# Mutating a minibinder against an actinomycete NUDIX hydrolase

The starting design was a 64-residue minibinder with three helices and a C-terminal tail, set against a NUDIX hydrolase from Actinomycetes. Every structure and binding effect described here was predicted by computation, not measured.

Target sequence: MQHRTEEEVAAAVLVRDGKLLLGHRHPQRRAYPDVWDLIGGHIEPGETADDAVRRECREELAITIHRARPIEIPFQPSQVILHGFLITTWDGDPVNAALEEHDAIGWFTAAQLRGLRLVDHTYSAWLAEVIASGSPTPRAGR

Starting binder sequence: MLSEETRTLFRRAFKLLWRARQGDRVDPEFLIALFGKMTPEERAAFKEYYRAALAAYANRSPYW

Here is the predicted structure of the unmutated complex.
Amino acid sequence: MQHRTEEEVAAAVLVRDGKLLLGHRHPQRRAYPDVWDLIGGHIEPGETADDAVRRECREELAITIHRARPIEIPFQPSQVILHGFLITTWDGDPVNAALEEHDAIGWFTAAQLRGLRLVDHTYSAWLAEVIASGSPTPRAGR
Amino acid sequence: MLSEETRTLFRRAFKLLWRARQGDRVDPEFLIALFGKMTPEERAAFKEYYRAALAAYANRSPYW
Repeated sequence: MQHRTEEEVAAAVLVRDGKLLLGHRHPQRRAYPDVWDLIGGHIEPGETADDAVRRECREELAITIHRARPIEIPFQPSQVILHGFLITTWDGDPVNAALEEHDAIGWFTAAQLRGLRLVDHTYSAWLAEVIASGSPTPRAGR
Repeated sequence: MLSEETRTLFRRAFKLLWRARQGDRVDPEFLIALFGKMTPEERAAFKEYYRAALAAYANRSPYW
């Protein structure tokens, strides 16, 4: 009897200046078209989750990330293990480098997240908390 | 040994072809652009990559 392995996915939560980066899924996608989602993708054979998130950021945003800090994502889709990473420093300026994946990328404050059509609407509160923790201003002293 | 740039082109092209196989509508101009960045040697190498990647993608969700 073969046990089924869930898909493993790495997701990048980029935070800078009190804003979070999202990609707008291409309207032609059958799954979750036309909504905002985290940058990310499958972990490939031979990769760690850290390897995958670095590769996805290079491929989709044309950046080289520095430290990627593992964070818990509160929602796990059925049959998917989602590995989240908080990223606050990188080399390069993010651009939409894989137009076949997203038709736009954007930076959003916590307040702006509430007005977005997100892939999972429950992400808004969690991402707002992540934005606060990844801010250049230390959270603990404020 | 494939360069990082070539691996990126291969992955992007494969993912797009895989989604098309799963029923996504794919603007053919994205595929034309990706394959247009490949040399003839890279396009030949992509055939081997494609075969291997199909096996690895057998049960993947179209979400990603």

The binder's first helix presented basic side chains to target glutamates: Arg11 paired with target Glu59, Arg12 with target Glu100, and Lys15 and Arg19 with target Glu101. In the following loop, binder Asp24 met target Arg29 and Arg30. Binder Phe30, on the second helix, rested against target His26, Leu99 and Glu100, while binder Tyr57, on the third, hydrogen-bonded to target Glu44. The tail, Arg60 to Trp64, reached a patch that included target Arg25, Asp37 and His42.

## Arg12Ala, Arg19Tyr and Tyr63His

Predicted affinity fell when Arg12Ala, Arg19Tyr and Tyr63His were combined. The first-helix arginines had formed salt bridges with target Glu100 and Glu101, and the tail tyrosine had hydrogen-bonded to target Asp37. Losing the positive charges may have mattered, but the variant could not be placed reliably, leaving its contacts unknown.

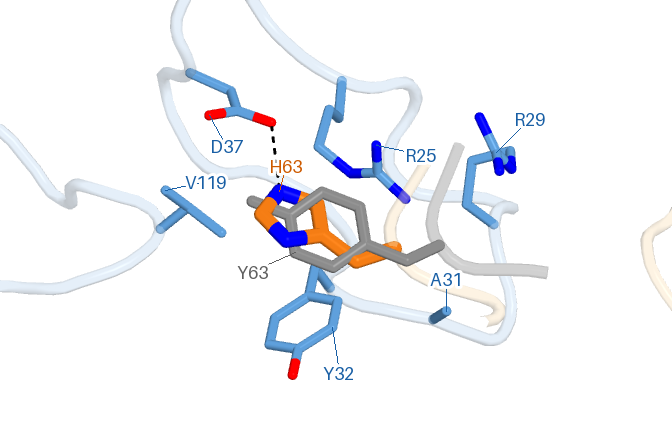
Binder Tyr63His, with the old side chain gray, the new one orange, and target residues including Arg25, Tyr32 and Asp37 blue. Dashes in these pictures mark polar contacts in a single prediction; the discussion ignores those that don't recur across predictions.

## Leu34Phe

Leu34Phe alone was computed to be strongly unfavorable. The leucine, on the second helix, had only grazed target Glu100, and no dependable binding position emerged with phenylalanine. So slight a contact does not explain the loss, though the larger ring may have disturbed the binder's own packing.

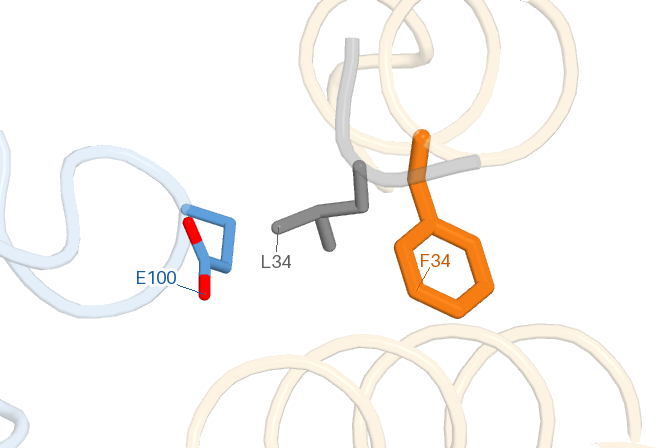
Binder Leu34Phe near target Glu100, with the variant laid onto the earlier design's pose.

## Leu16Val

With Leu16Val, predicted affinity rose. This first-helix position lay against target Glu100 both before and after. A shorter side chain may have fitted more comfortably there, but the contacts showed no clear cause. The variant became the baseline.

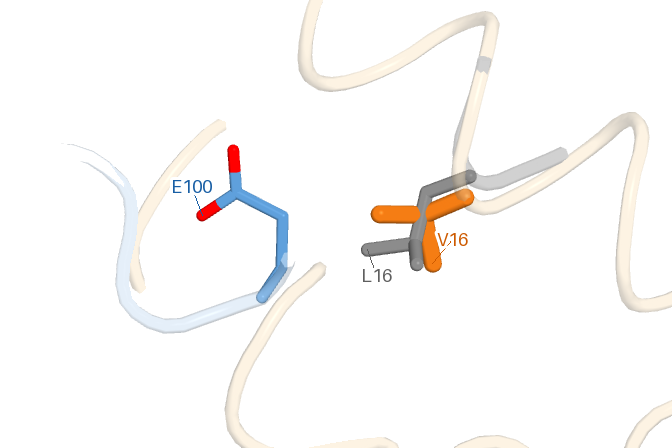
Binder Leu16Val beside target Glu100.

## Val16Ala and Tyr63Gln

The modelled interface deteriorated with Val16Ala and Tyr63Gln. Binder Ala16 no longer held contact with target Glu100, and binder Arg12 lost its packing against target Ala98 and Glu100. In the tail, Gln63 kept the hydrogen bond to target Asp37 but lost packing against target Arg25 and Asp37 and a backbone hydrogen bond to target Arg29. Either smaller side chain could have left its site underfilled.

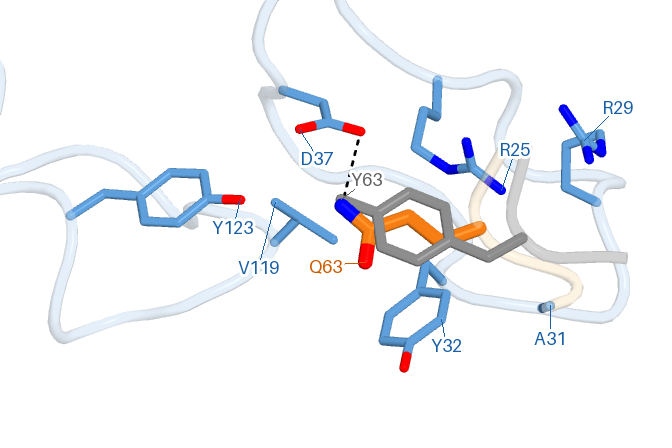
Binder Tyr63Gln among target Arg25, Arg29, Tyr32, Asp37 and Val119.

## Asp24Asn and Tyr63Phe

Asp24Asn with Tyr63Phe gave much lower predicted affinity. The binder's neutral Asn24 still hydrogen-bonded to the backbone of target Arg30 but lost the salt bridge to target Arg29. Binder Phe63, lacking a hydroxyl, lost the hydrogen bond to target Asp37. Both mutations roughly preserved shape, which suggests that polar chemistry mattered at one or both sites.

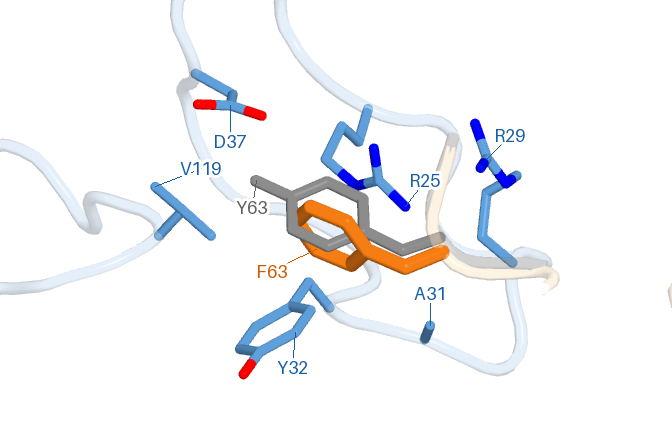
Binder Tyr63Phe with target Arg25, Ala31, Tyr32, Asp37 and Val119.

## Arg7Lys, Val16Leu and Arg60Tyr

Together, Arg7Lys, Val16Leu and Arg60Tyr were computed to be unfavorable. Binder position 7 made no lasting target contact in either form, and Leu16 still touched target Glu100. In the tail, Tyr60 lay against target Glu7 and His42 but gave up the arginine's salt bridge to target Glu44. That exchange, or the reversal of the earlier valine mutation, may have contributed.

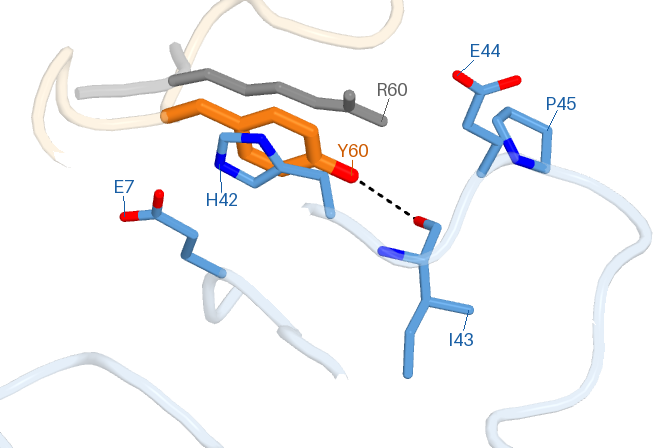
Binder Arg60Tyr near target Glu7, His42 and Glu44.

## Asp24Gln

Predicted affinity was lower with Asp24Gln. The glutamine kept the hydrogen bond to the backbone of target Arg30 and added packing against target Gln28, but the salt bridge to target Arg29 disappeared. New backbone hydrogen bonds elsewhere did not make up the difference. This single mutation suggests that a negative charge suits the target's arginine-bearing loop.

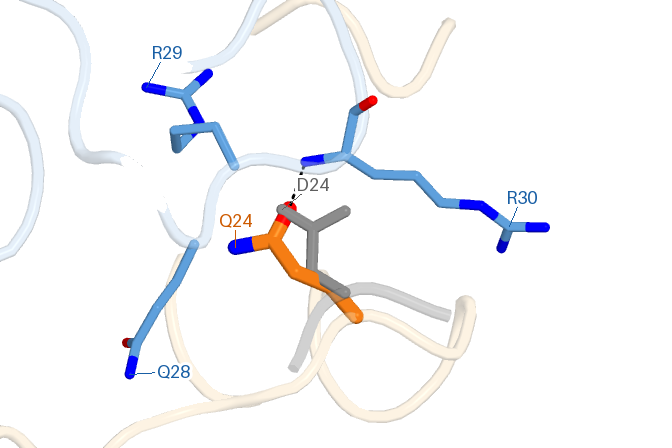
Binder Asp24Gln beside target Gln28, Arg29 and Arg30.

## Asp24Lys, Phe30Lys and Arg60Lys

Introducing Asp24Lys, Phe30Lys and Arg60Lys made predicted affinity fall sharply. The resulting complex was too uncertain to read contacts from. Binder Lys24 would put a positive charge where aspartate had paired with target Arg29, and binder Lys30 would remove a ring from beside target His26 and Leu99. Repulsion and lost packing were both plausible causes.

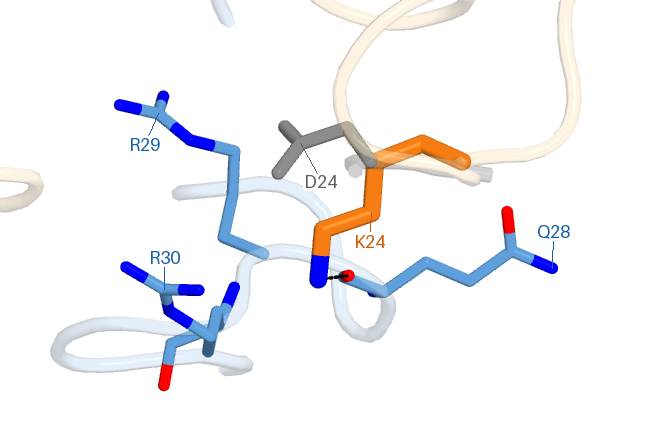
Binder Asp24Lys with target Gln28, Arg29 and Arg30.

## Thr8Ser and Val16Leu

Thr8Ser with Val16Leu left predicted affinity essentially unchanged. On the first helix, Ser8 kept the threonine's contact with target Glu59 and added a hydrogen bond to it, while Leu16 stayed against target Glu100. A gain from serine may have offset the return to leucine. The baseline kept Thr8 and Val16.

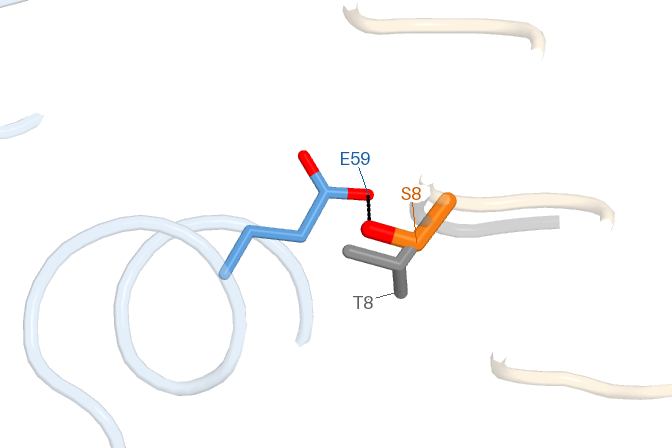
Binder Thr8Ser next to target Glu59.

## Arg60Lys and Trp64Lys

The modelled interface improved with the tail mutations Arg60Lys and Trp64Lys. The tryptophan had rested against target Val9, His42, Val80 and Leu82. Binder Lys64 instead ran along target Val9, Gly40 and Gly41, formed a salt bridge with target Asp37 and hydrogen-bonded to the backbone of target Leu38. Binder Lys60 lost the salt bridge to target Glu44 and lay against target Glu7 and His42.

A slender chain ending in an amine appears well suited to reaching the target's aspartate, although neither mutation was tested alone. Both entered the baseline.

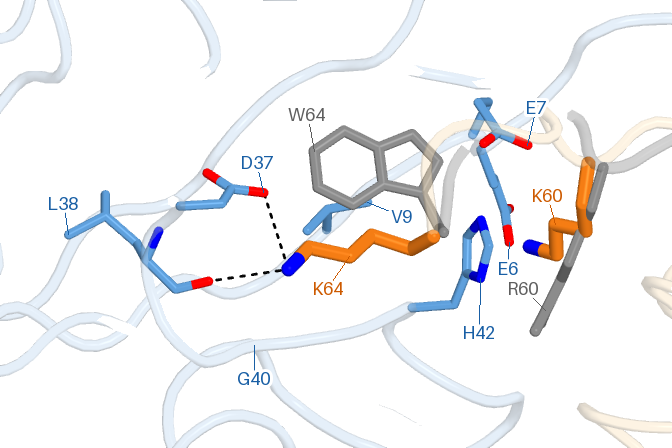
Binder Trp64Lys and Arg60Lys with target Glu7, Val9, Asp37, Leu38 and His42.

## Thr8Ser, Phe30His and Pro62Leu

Predicted affinity was higher with Thr8Ser, Phe30His and Pro62Leu. Binder Ser8 again hydrogen-bonded to target Glu59. Binder His30 preserved the packing against target His26, Leu99 and Glu100 with a more polar ring. The backbone of binder Leu62 bonded to target Arg25 as well as Arg29, perhaps because removing proline freed the tail, and binder Asn59 gained a hydrogen bond to the backbone of target Thr5.

Binder Lys15 lost its salt bridge to target Glu101. The individual effects could not be separated, and all three mutations were carried into the baseline.

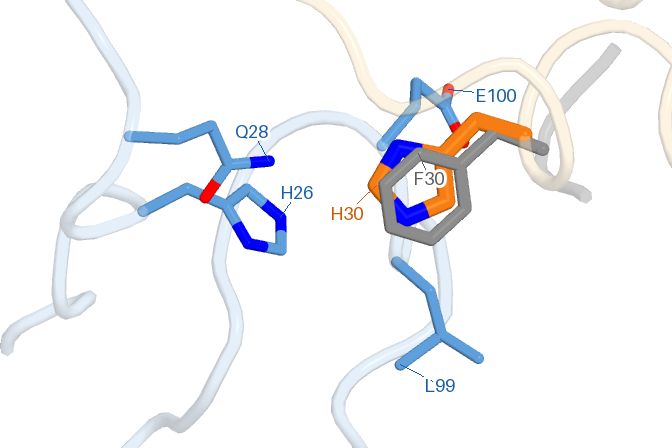
Binder Phe30His near target His26, Gln28, Leu99 and Glu100.

## Arg11His and Leu62Ile

The pair Arg11His and Leu62Ile was computed to be highly unfavorable. On the first helix, His11 hydrogen-bonded to target Glu44 but lost the salt bridge to target Glu59, as might be expected of a shorter, mostly neutral residue. Binder Ile62 lost the backbone hydrogen bond to target Arg25, and other tail contacts with target Thr5, Glu7 and Val80 vanished. The cost could have come from either region.

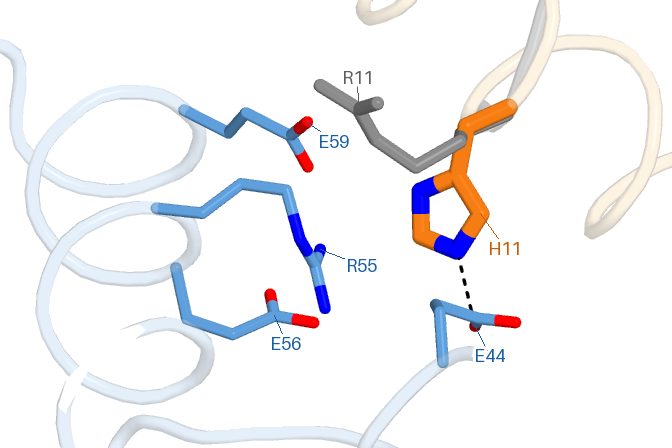
Binder Arg11His among target Glu44, Arg55, Glu56 and Glu59.

## Ala56Glu, Tyr57Arg and Lys64Trp

With Ala56Glu, Tyr57Arg and Lys64Trp, the modelled interface deteriorated markedly. On the third helix, Glu56 only brushed target Pro45, where alanine had packed, and Arg57 lost the tyrosine's hydrogen bond to target Glu44. Binder Trp64 touched target Val9 without replacing the lysine's bonds to target Asp37 and Leu38. Every mutated site gave something up, so the loss may have been shared.

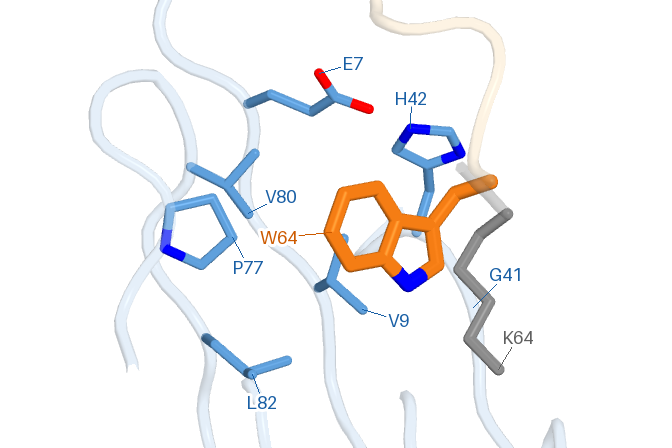
Binder Lys64Trp near target Val9, His42, Val80 and Leu82.

## Arg12Glu, Leu34Asn and Lys64Ala

Predicted affinity fell steeply with Arg12Glu, Leu34Asn and Lys64Ala, and no trustworthy arrangement of the complex emerged. Binder Glu12 would be expected to repel target Glu100, the arginine's former partner. Binder Ala64 could not form a salt bridge with target Asp37, and Asn34 made a hydrophobic second-helix position polar. Any of these could have contributed.

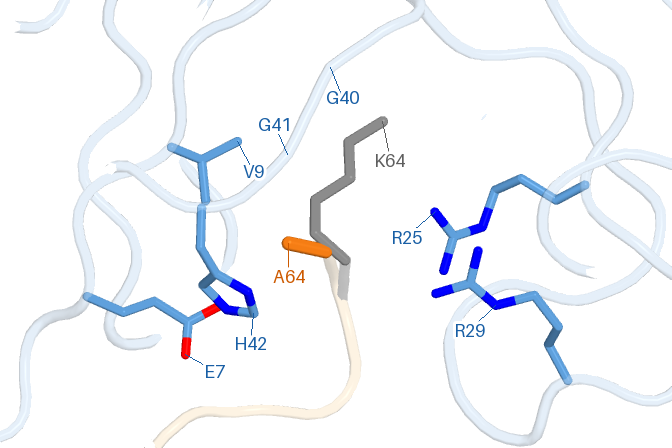
Binder Lys64Ala with target Val9, Gly40, Gly41 and His42.

## Arg19Lys, Asn59Leu and Lys60Trp

The variant carrying Arg19Lys, Asn59Leu and Lys60Trp had far lower predicted affinity, and its placement was unresolved. In the baseline, Arg19 had paired with target Glu101, Asn59 had bonded to the backbone of target Thr5, and Lys60 had lain against target Glu7 and His42. Shorter reach at binder position 19, or hydrophobic bulk in a polar stretch of the tail, might explain the result.

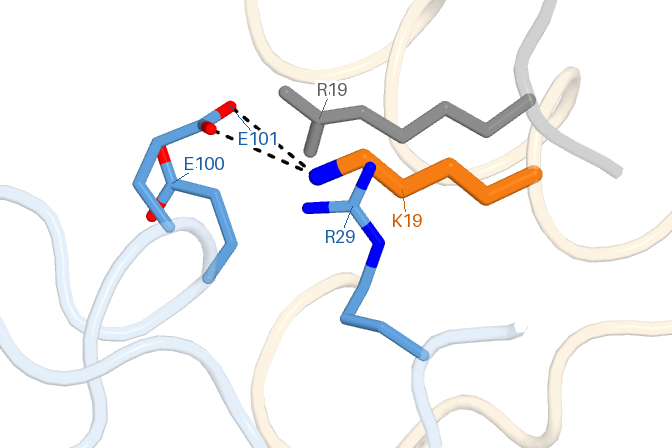
Binder Arg19Lys near target Arg29, Glu100 and Glu101.

## Val16Leu, Ser61Pro and Lys64Trp

Combining Val16Leu, Ser61Pro and Lys64Trp was computed to be unfavorable. The binder shifted on the target, though Leu16 still met target Glu100. Binder Pro61, with neither a hydroxyl nor a backbone NH, lost the serine's hydrogen bonds to target Glu7. Binder Trp64 packed broadly, including against target Tyr32, Pro77 and Val119, and hydrogen-bonded to target Asp37 without the lysine's charge pairing. The wider contact apparently did not repay these losses.

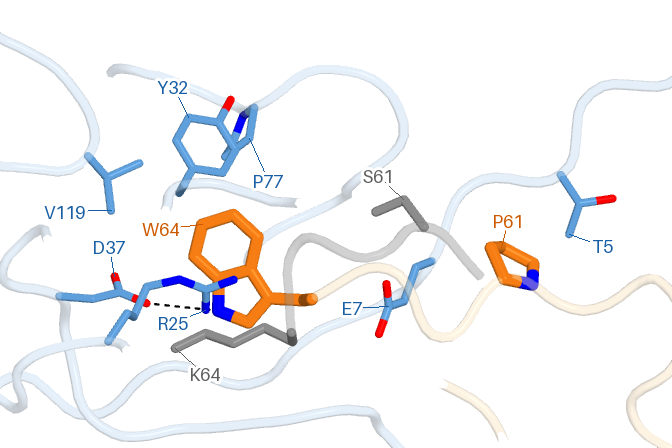
Binder Lys64Trp and Ser61Pro with target Thr5, Glu7, Tyr32, Asp37 and Val119.

## Leu62Phe

Leu62Phe lowered predicted affinity. The tail lost this residue's backbone hydrogen bonds to target Arg25 and Arg29, and the phenylalanine only skimmed target Glu7, Arg29 and Ala31. The bond from binder Asn59 to target Thr5 also went, suggesting that the ring displaced the tail without finding a site of its own.

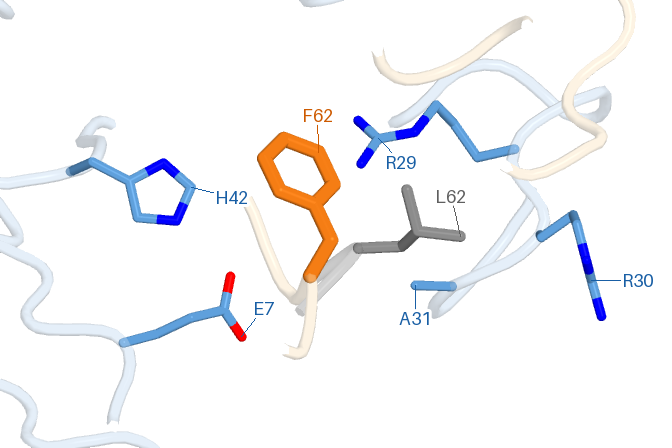
Binder Leu62Phe near target Glu7, Arg29 and Ala31.

## The final design

The best design was the baseline carrying Thr8Ser, Leu16Val, Phe30His, Arg60Lys, Pro62Leu and Trp64Lys. Its predicted affinity was much higher than that of the starting design, and its interface was modelled with confidence.

Final binder sequence: MLSEETRSLFRRAFKVLWRARQGDRVDPEHLIALFGKMTPEERAAFKEYYRAALAAYANKSLYK

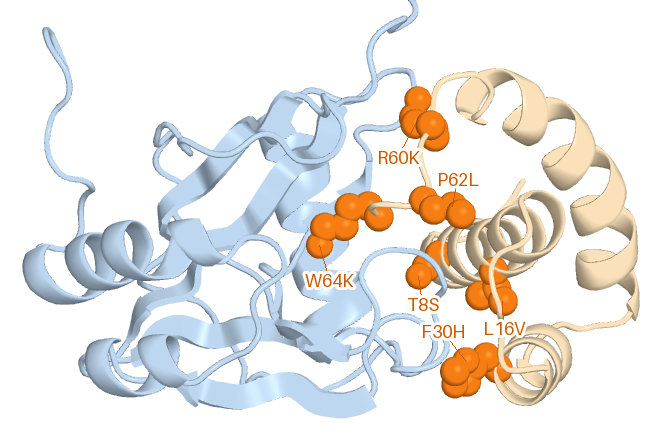
The whole final complex, with the target pale blue, the binder pale orange and the side chains that differ from the start as orange spheres.

## What this target wants from a binder

The predictions favored matching the target's charges patch by patch. On the binder's first helix, this meant arginines at 11, 12 and 19 facing target Glu59, Glu100 and Glu101, with serine at 8 and valine at 16. The following loop did best with aspartate at 24 beside target Arg29. The other helices contributed a ring at 30, leucine at 34 and a tyrosine at 57 that bonded to target Glu44.

In the tail, the predictions favored Tyr63 and Lys64 converging on target Asp37, polar residues at 59 to 61, and leucine at 62 with its backbone bonded to target Arg25 and Arg29. Only binder positions 16, 24, 34 and 62 were tested singly, so the other preferences rest on contacts and combined mutations.

The predictions argued against neutralizing or reversing the charges at binder positions 11, 12, 19, 24 and 64, removing the hydroxyl at 63, or placing proline at 61. They also disfavored variants with bulky aromatics introduced at 34, 60, 62 or 64, even when the ring touched more of the target.